# Designing an antibody Fv against IRAK4

The target is a segment of interleukin-1 receptor-associated kinase 4 (IRAK4): GSSGSSGMNKPLTPSTYIRNLNVGILRKLSDFIDPQEGWKKLAVAIKKPSGDDRYNQFHIRRFEALLQTGKSPTCELLFDWGTTNCTVGDLVDLLVQIELFAPATLLLPDAVPQTVKSLPPSGPSSG

The starting Fv, numbered sequentially along each chain, is: VH: QVQLQESGPGLVKPSQTLSLTCTVSAYSITTQGYWNWIRQHPGKGLEWIGYISPTGSTNYNPSLKSRVTISRDTSKNQFSLKLSSVTAADTAVYYCARLRLFGHKASWGQGTTLTVSS VL: DIQMTQSPSSLSASVGDRVTITCRASQNVGSLLAWYQQKPGKVPKPLIYSASYLQSGVPSRFSGSGSGTDFTLTISSLQPEDVATYFCHQGYSSPNTFGAGTKLELK

The two are predicted to dock like this:
């Protein structure tokens, strides 16, 4: 990894479960994803294995209501989605797909393609 | 476990368009991951052809871009490769694959041999 | 395009030997390097992702290391079923590129 020691005993990897992220990392993610409805873009992008949306309009309205209470929609979304055993790699895939590169780089700085950080529209290489 | 299966004609004449389909089961092609075509020429290495993303965006190898179209049918959970104006140089085993940005949970189909011959 | 140079192009080793295969990228690919195993007539099988992490079901005798431009695949104690061609793959930059392969033979 490009950064020094992570905020944990072990660095984050694509296999790290989202449910295991510490509060500090979750707070930083919220700072990147809550603004400009980033949380909504993320929620819409999350699919069940069947291809159905995991989060419908009723879920989205509930997340949106959290803003009025001072709570983070991103944190609540990740708490719920984390119950599916999704991983940091799964999250970074989605963040790149919705063009939220800063939180993707926060999680996996060495794994995010260099050309993605300079915002080419074609998306990152597979691999 | 996601499963991928290639299908196509096996034999195509020069100058025709090769058409291959990958049928995906257990996971929708609209979920995370990039839906790739990769080929391997006889006795040689692997060549990336391109992908289609979960949102439908495509990315092609520049060496093939003028002849390649990758498309999908989300209702059938399939994605397809068309390669136009084929020559004997396009004879290869063609694989479809679900690949992730970081390589985790990679899954490949079994491959289908395509021969270009008159 | 990022070129991936594998060495050696082929090697022979005995059961129980430690085997090391290298891959060098022409540009920094961070950790976005994967290793695949391909047996004759078979589809490439994913072994290693992100330079050093084993794919599910891969025996622990396989390991990967490196970052940036220089990467290594190691088999700690060669088994007969490890006879195959091994490919590296960079997923950092489009177009994705593969190494030419290292053919591993027994003896």
């Amino acid at each position: 990894g490009s950064s020094g020691s992570s905020g944990m005993n072990k660095p984050l990897t694509p296999s790290t479960y989202i449910r295991n992220l510490n509060v500090g990392i979750l707070r930083k993610l919220s700072d990147f994803i809550d603004p400009q409805e980033g949380w909504k873009k993320l929620a819409v992008a999350i699919k069940k294995p069947s291809g159905d949306d995991r989060y419908n309009q009723f879920h989205i309205r509930r997340f949106e209501a959290l803003l009025q209470t001072g709570k983070s929609p991103t944190c609540e979304l990740l708490f719920d989605w984390g119950t599916t055993n999704c991983t940091v790699g799964d999250l970074v895939d989605l963040l790149v797909q919705i063009e939220l590169f800063a939180p993707a780089t926060l999680l996996l700085p060495d794994a995010v393609p260099q050309t993605v950080k300079s915002l080419p529209p074609s998306g990152p290489s597979s691999g | 476990q996601v499963q991928l299966q290639e299908s196509g004609p096996g034999l195509v004449k020069p100058s025709q368009t090769l058409s291959l389909t990958c049928t995906v089961s257990a996971y929708s092609i609209t979920t995370q991951g990039y839906w790739n075509w990769i080929r391997q020429h006889p006795g040689k290495g692997l060549e990336w052809i391109g992908y289609i993303s979960p949102t439908g965006s495509t990315n092609y190898n520049p060496s093939l871009k003028s002849r390649v179209t990758i498309s999908r049918d989300t209702s059938k959970n399939q994605f397809s490769l068309k390669l136009s104006s084929v020559t004997a140089a396009d004879t290869a085993v063609y694989y479809c694959a679900r690949l992730r940005l970081f390589g985790h949970k990679a899954s490949w189909g079994q491959g289908t041999t395509l021969t270009v011959s008159s | 395009d990022i070129q991936m140079t594998q060495s050696p192009s082929s090697l022979s080793a005995s059961v129980g030997d430690r085997v090391t295969i290298t891959c060098r990228a022409s540009q920094n690919v961070g950790s976005l390097l994967a290793w695949y195993q391909q047996k004759p007539g078979k589809v490439p099988k994913p072994l290693i992702y992100s330079a050093s992490y084993l794919q599910s079901g891969v025996p622990s005798r396989f390991s990967g290391s490196g970052s940036g431009t220089d990467f290594t695949l190691t088999i700690s104690s060669l088994q007969p079923e490890d006879v195959a061609t091994y490919f590296c793959h960079q997923g950092y930059s489009s177009p994705n590129t593969f190494g030419a392969g290292t053919k591993l033979e027994l003896k």

All structures and binding outcomes here come from prediction rather than experiment.

## Round 1

VH Tyr27Leu, VH Ser28Val and VL Ser94Lys together are predicted to weaken binding. In the starting design, CDR-H1 holds target Pro49 with the Tyr27 ring and a backbone hydrogen bond from Ser28, while VL Ser94 has no stable contact. Leucine lacks a flat face to lay against proline, which may matter, but the variant cannot be placed reliably. The starting design remains the baseline.

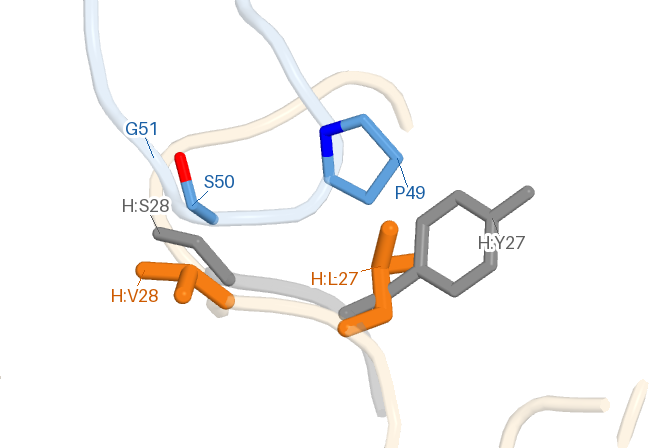
VH Tyr27Leu and Ser28Val near target Pro49, with old side chains in gray, new ones in orange and target residues in blue. Dashes in these pictures mark polar contacts in a single prediction; the description keeps to bonds found in a majority of the models.

## Round 2

With VH Tyr51Asp, VL Tyr53His and VL Asn96Ser, predicted affinity decreases. VL Tyr53 rests against target Thr13, VL Asn96 hydrogen-bonds to target Ser125, and VH Tyr51 only grazes the target's tail. Each replacement is smaller and may fall short of its partner, though no dependable complex emerges to check this. The baseline stands.

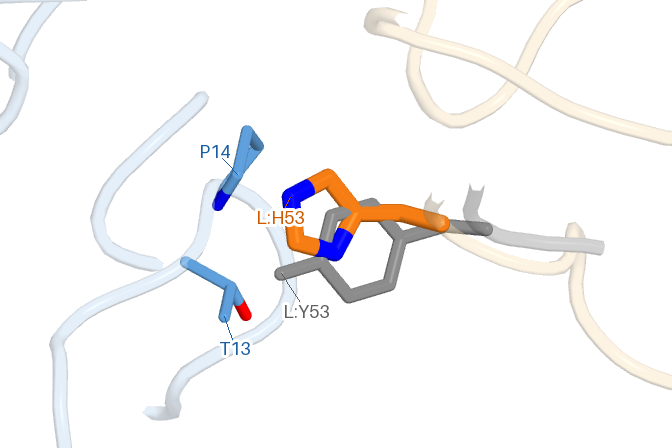
VL Tyr53His beside target Thr13 and Pro14.

## Round 3

Combining VH Arg100Tyr with VL Tyr92Trp is computed to be unfavorable. Arg100, in CDR-H3, forms salt bridges with target Asp90 and Asp93, which neutral tyrosine cannot do. VL Tyr92 lies against target Pro113 and Gln114. The variant's position is uncertain, so the lost charge is only a plausible cause. Neither mutation is kept.

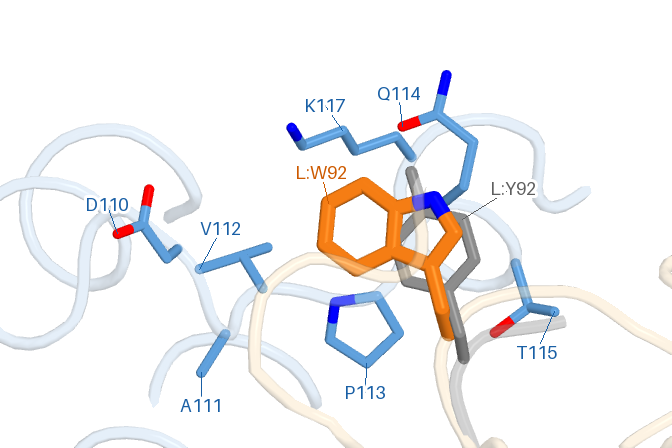
VL Tyr92Trp beside target Val112, Pro113 and Gln114.

## Round 4

The CDR-L3 mutations VL Gly91Tyr, Ser94Tyr and Asn96Leu give a poorer predicted binder. Gly91 and Ser94 contribute little contact in the baseline, but leucine cannot reproduce the hydrogen bond from Asn96 to target Ser125. Two added rings might also crowd the loop, although the model yields no trustworthy arrangement. All three are dropped.

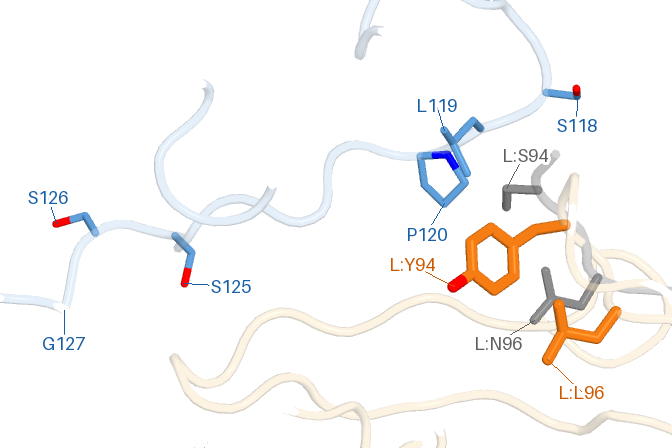
VL Asn96Leu and Ser94Tyr near target Pro120, Ser125 and Ser126.

## Round 5

VH Thr31Trp with VH Pro54Thr is predicted to bind better. Where Thr31 touched only target Pro49, tryptophan spreads over Lys47, Lys48 and Pro49 and hydrogen-bonds to the Lys47 backbone. In CDR-H2, Thr54 brings a hydroxyl group, turning proline's simple contact with target Gln97 into a hydrogen bond.

The Fv shifts, gaining a backbone hydrogen bond between VL Tyr92 and target Gln114 but losing the salt bridge from VH Lys105 to target Asp90. Either mutation could account for the improvement, and both enter the baseline.

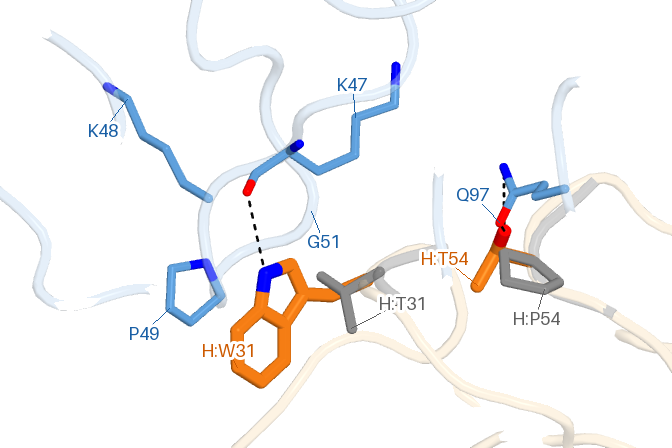
VH Thr31Trp and Pro54Thr with target Lys47, Lys48, Pro49 and Gln97.

## Round 6

Predicted affinity increases sharply with VH Gln32Met and VH Phe102Ala. Methionine keeps glutamine's contact with target Asp90. Phe102 spanned target Pro14, Gly89, Val92, Leu108 and Ala111; alanine retains only Gly89 and Val92, but the backbones of VH Ala102 and Gly103 now hydrogen-bond to target Asp93.

VL Ser31 also gains a hydrogen bond to the target Asp110 backbone, while VL Tyr49 lets go of target Pro14 and Ser15. The smaller side chain may let CDR-H3 settle against Asp93, though methionine's share cannot be separated. This pair is carried forward.

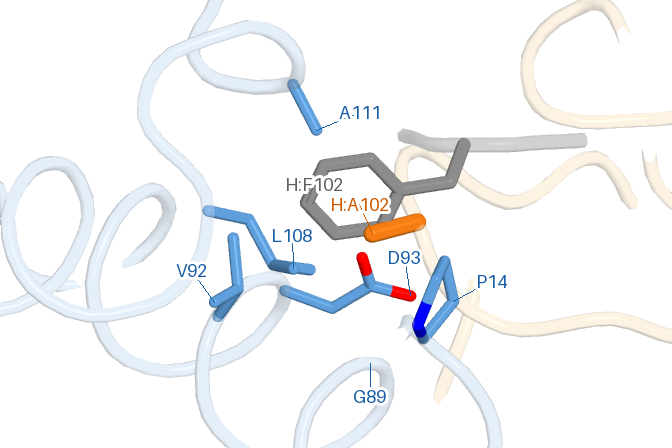
VH Phe102Ala among target Pro14, Gly89, Val92, Asp93, Leu108 and Ala111.

## Round 7

VH Gly103Ser, VL Leu32Gly and VL Tyr92Leu are predicted to weaken binding greatly. Position 103 loses its backbone bond to target Asp93. VL Leu32 covered target Ala111 through Pro113, whereas glycine merely brushes Asp110. VL Leu92 reaches target Ala111 but gives up tyrosine's hold on Pro113 and Gln114. Weakening two parts of the interface at once probably explains the size of the drop. The baseline is unchanged.

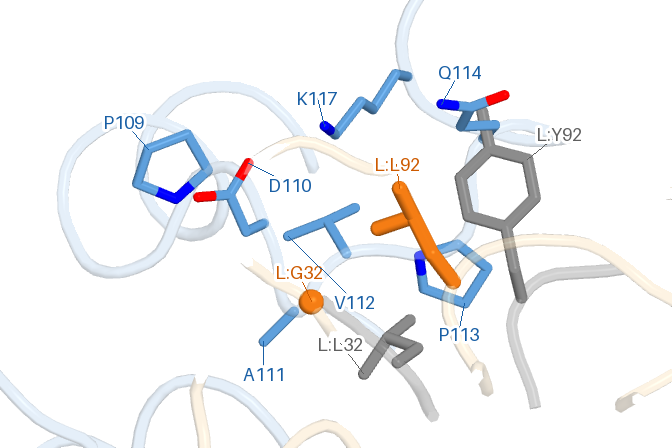
VL Tyr92Leu and Leu32Gly along target Asp110 through Gln114.

## Round 8

The variant carrying VH Arg100Lys and VL Tyr92Phe is predicted to bind worse. Phenylalanine preserves tyrosine's contacts and adds target Val112. Lysine keeps the salt bridge to target Asp90 but loses Asp93, and VH Ala102 slips off target Val92. Charge alone therefore seems insufficient: arginine's broad guanidinium group can engage both carboxylates. The pair is discarded.

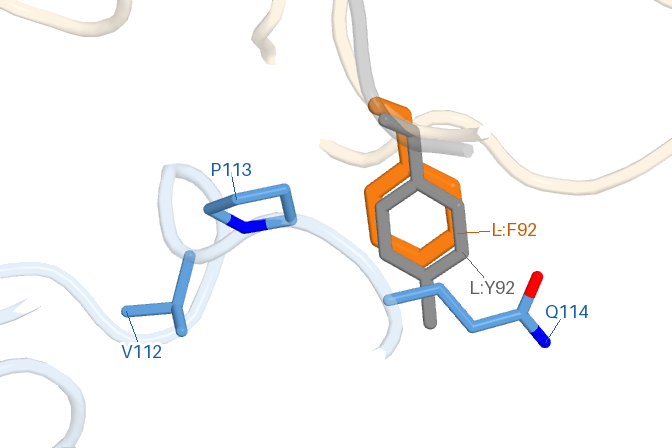
VL Tyr92Phe against target Val112, Pro113 and Gln114.

## Round 9

VH Trp31Thr, His104Asp and Ala106Asn are together computed to be favorable. The restored threonine touches only target Lys47, and positions 104 and 106 have no lasting target contact before or after.

The Fv moves so that VH Met32 and Leu101 meet target Asp93. VH Ala102 trades target Gly89 and Val92 for Pro14, and VH Gly103 loses its hydrogen bond. These contacts do not clearly explain the gain, but tryptophan is evidently dispensable here. All three mutations join the baseline.

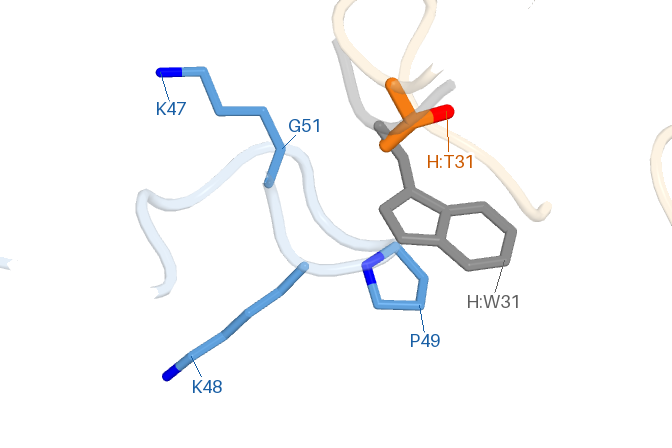
VH Trp31Thr near target Lys47, Lys48 and Pro49.

## Round 10

VH Arg100Asn plus VL Tyr53Gly makes a much poorer predicted binder. Short, neutral asparagine cannot form arginine's salt bridges with target Asp90 and Asp93, and glycine removes the ring that covers target Thr13 and Pro14. Either loss could be responsible, and no credible binding position is found. The baseline holds.

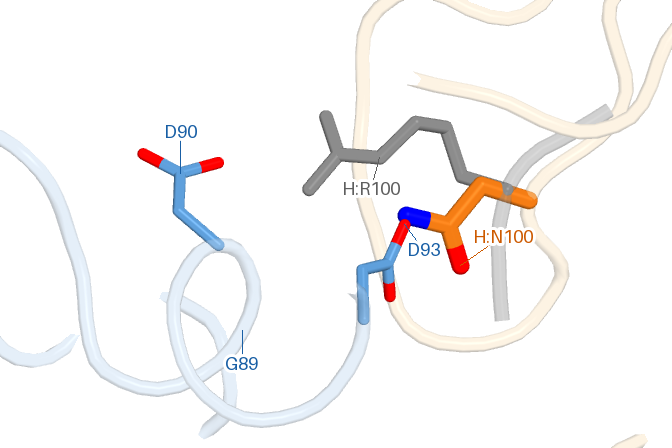
VH Arg100Asn, overlaid on the baseline's pose, with target Gly89, Asp90 and Asp93.

## Round 11

VL Leu32Arg and VL Tyr92Leu leave predicted affinity about the same. Position 32 moves from target Ala111 and Pro113 to Asp110, and position 92 abandons Pro113 and Gln114 for a glancing contact with Ser122.

As the Fv shifts, VH Ala102 and VL Ser31 lose their hydrogen bonds, while VH Thr31 and Arg100 gain bonds to the backbones of target Gly51 and Gly89, respectively. These may compensate, suggesting that Tyr92 is not essential in every arrangement. Neither mutation is adopted.

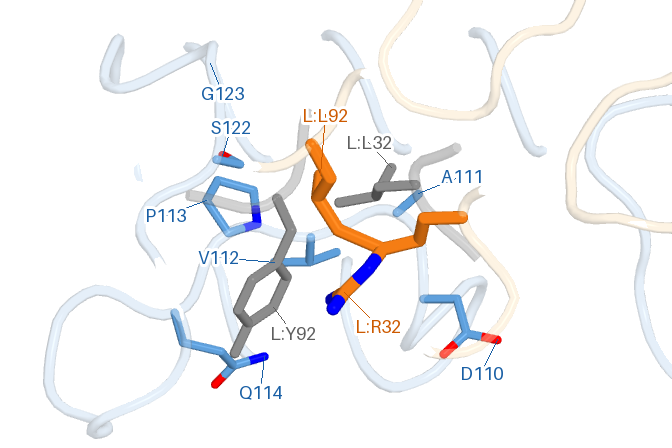
VL Leu32Arg and Tyr92Leu near target Asp110, Pro113, Gln114 and Ser122.

## Round 12

With VH Thr30Trp and VL Ser31Arg, predicted affinity decreases steeply. Tryptophan, like threonine, only skims target Lys47 and Gly51. VL Ser31 hydrogen-bonds to the target Asp110 backbone through both its hydroxyl and its own backbone; arginine stays in contact but loses those bonds and forms no salt bridge. A short polar side chain appears to suit this spot better than an opposite charge. The baseline is retained.

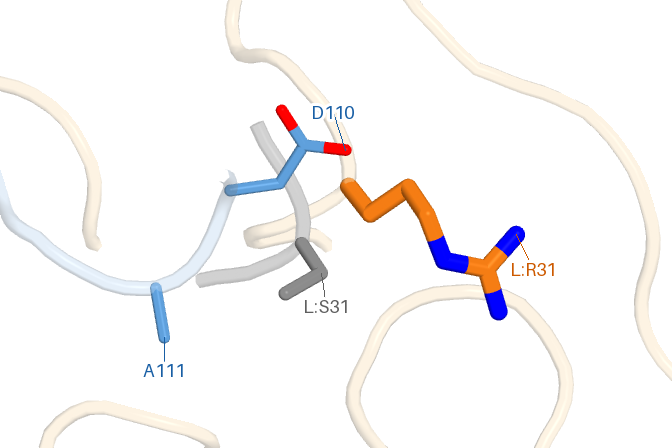
VL Ser31Arg beside target Asp110 and Ala111.

## Round 13

VH Leu101Asn with VH Ala102Ile is computed to be strongly unfavorable. Leu101 nestles against target Asp93, Val96 and Pro113, whereas polar asparagine finds no stable partner. Isoleucine touches target Gly89, Val92 and Asp93, but the Fv shifts and both positions lose their backbone bonds to Asp93. Losing the hydrophobic anchor along with those bonds is the likely cost. Both mutations are set aside.

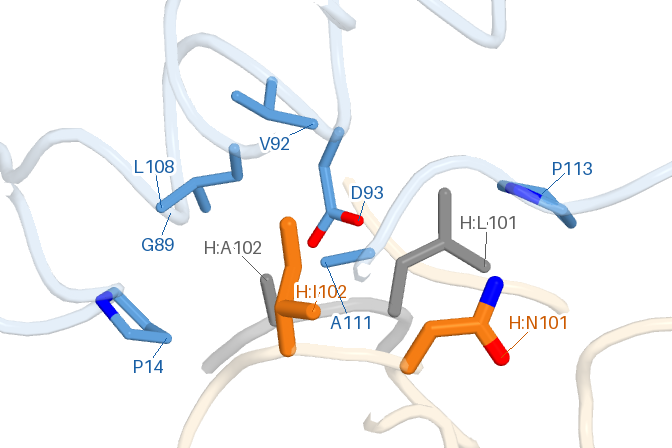
VH Ala102Ile and Leu101Asn near target Val92, Asp93 and Pro113.

## Round 14

VH Met32Leu, Ser57Thr and Ala102Leu are computed to be roughly neutral. Leu32 matches methionine's contacts with target Asp90, Asp93 and Leu94, and position 57 stays off the interface. Leu102 reaches target Gly89, Val92, Asp93, Leu108 and Ala111, but in the shifted complex it lacks alanine's backbone bond, and VH Leu101 releases Asp93 and Val96.

VH Tyr34 and Ser53 also gain contact with target Gln97. Bulk at 102 thus seems tolerable, with new contacts offsetting lost ones. The baseline stays.

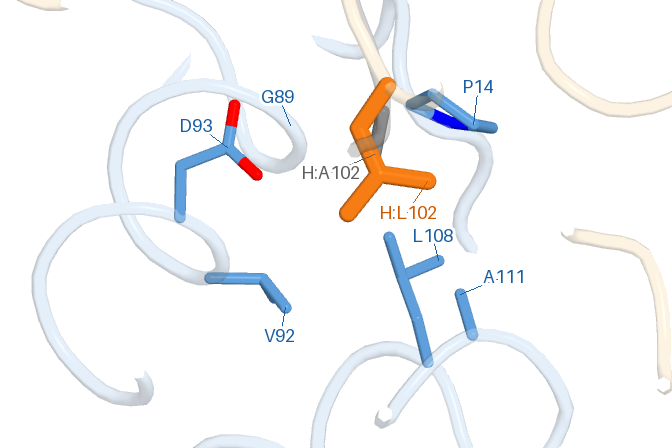
VH Ala102Leu among target Gly89, Val92, Asp93, Leu108 and Ala111.

## Round 15

Predicted binding is essentially unchanged by VH Ser28Gly and VH Thr31Asn. Glycine keeps the hydrogen bond to target Pro49, which needs only backbone atoms. Asparagine retains threonine's contact with target Lys47 and bonds to the Lys48 backbone as the Fv shifts. Polar bonds to an exposed loop may gain little because they replace bonds to water. The pair is not kept.

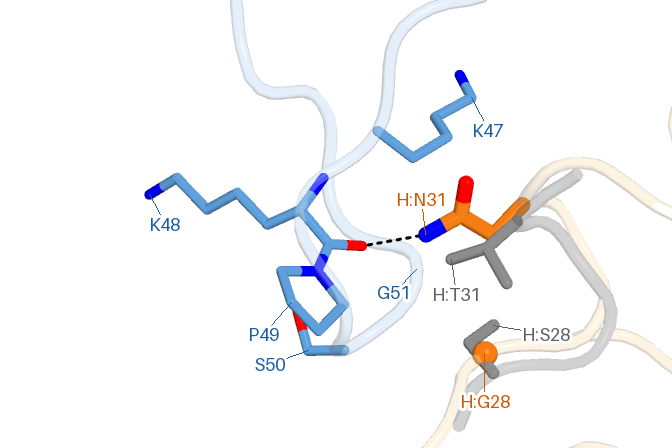
VH Thr31Asn and Ser28Gly beside target Lys47, Lys48 and Pro49.

## The resulting design

The best design is the round 9 baseline: VH: QVQLQESGPGLVKPSQTLSLTCTVSAYSITTMGYWNWIRQHPGKGLEWIGYISTTGSTNYNPSLKSRVTISRDTSKNQFSLKLSSVTAADTAVYYCARLRLAGDKNSWGQGTTLTVSS VL: DIQMTQSPSSLSASVGDRVTITCRASQNVGSLLAWYQQKPGKVPKPLIYSASYLQSGVPSRFSGSGSGTDFTLTISSLQPEDVATYFCHQGYSSPNTFGAGTKLELK

It differs from the start by VH Gln32Met, Pro54Thr, Phe102Ala, His104Asp and Ala106Asn. It is predicted to bind far better, with a confidently modelled interface.

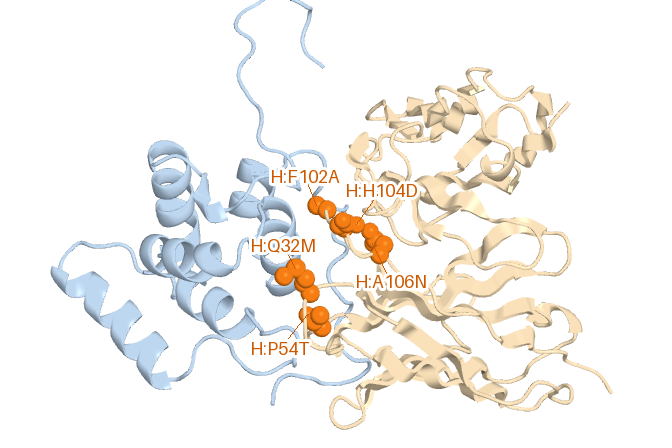
The final complex, with the target in pale blue, the Fv in pale orange and side chains that differ from the start as orange spheres.

## What the predictions favor

Since mutations were tested in groups, these preferences are inferences. The interface centers on the target helix bearing Asp90 and Asp93. There the predictions favor VH Arg100 to bridge both acids, hydrophobic VH Leu101 against target Val96 and Pro113, and a small residue at VH 102 whose backbone can reach Asp93, although leucine is tolerated. Methionine or leucine suits VH 32, and VH Thr54 supplies a hydroxyl for target Gln97.

On the target's Asp110 to Gln114 loop, the predictions favor a short hydrogen-bonding residue at VL 31. VL Leu32 and Tyr92 cover Pro113, though the arginine and leucine pair does about as well. VL Tyr49 and Tyr53 lay their rings against target Pro14, while VH 28 and 31 need no bulk.

The changes to avoid are replacing VH Arg100, even with lysine, making VH 101 polar, putting a long side chain at VL 31, and cutting VL 32 or 53 down to glycine.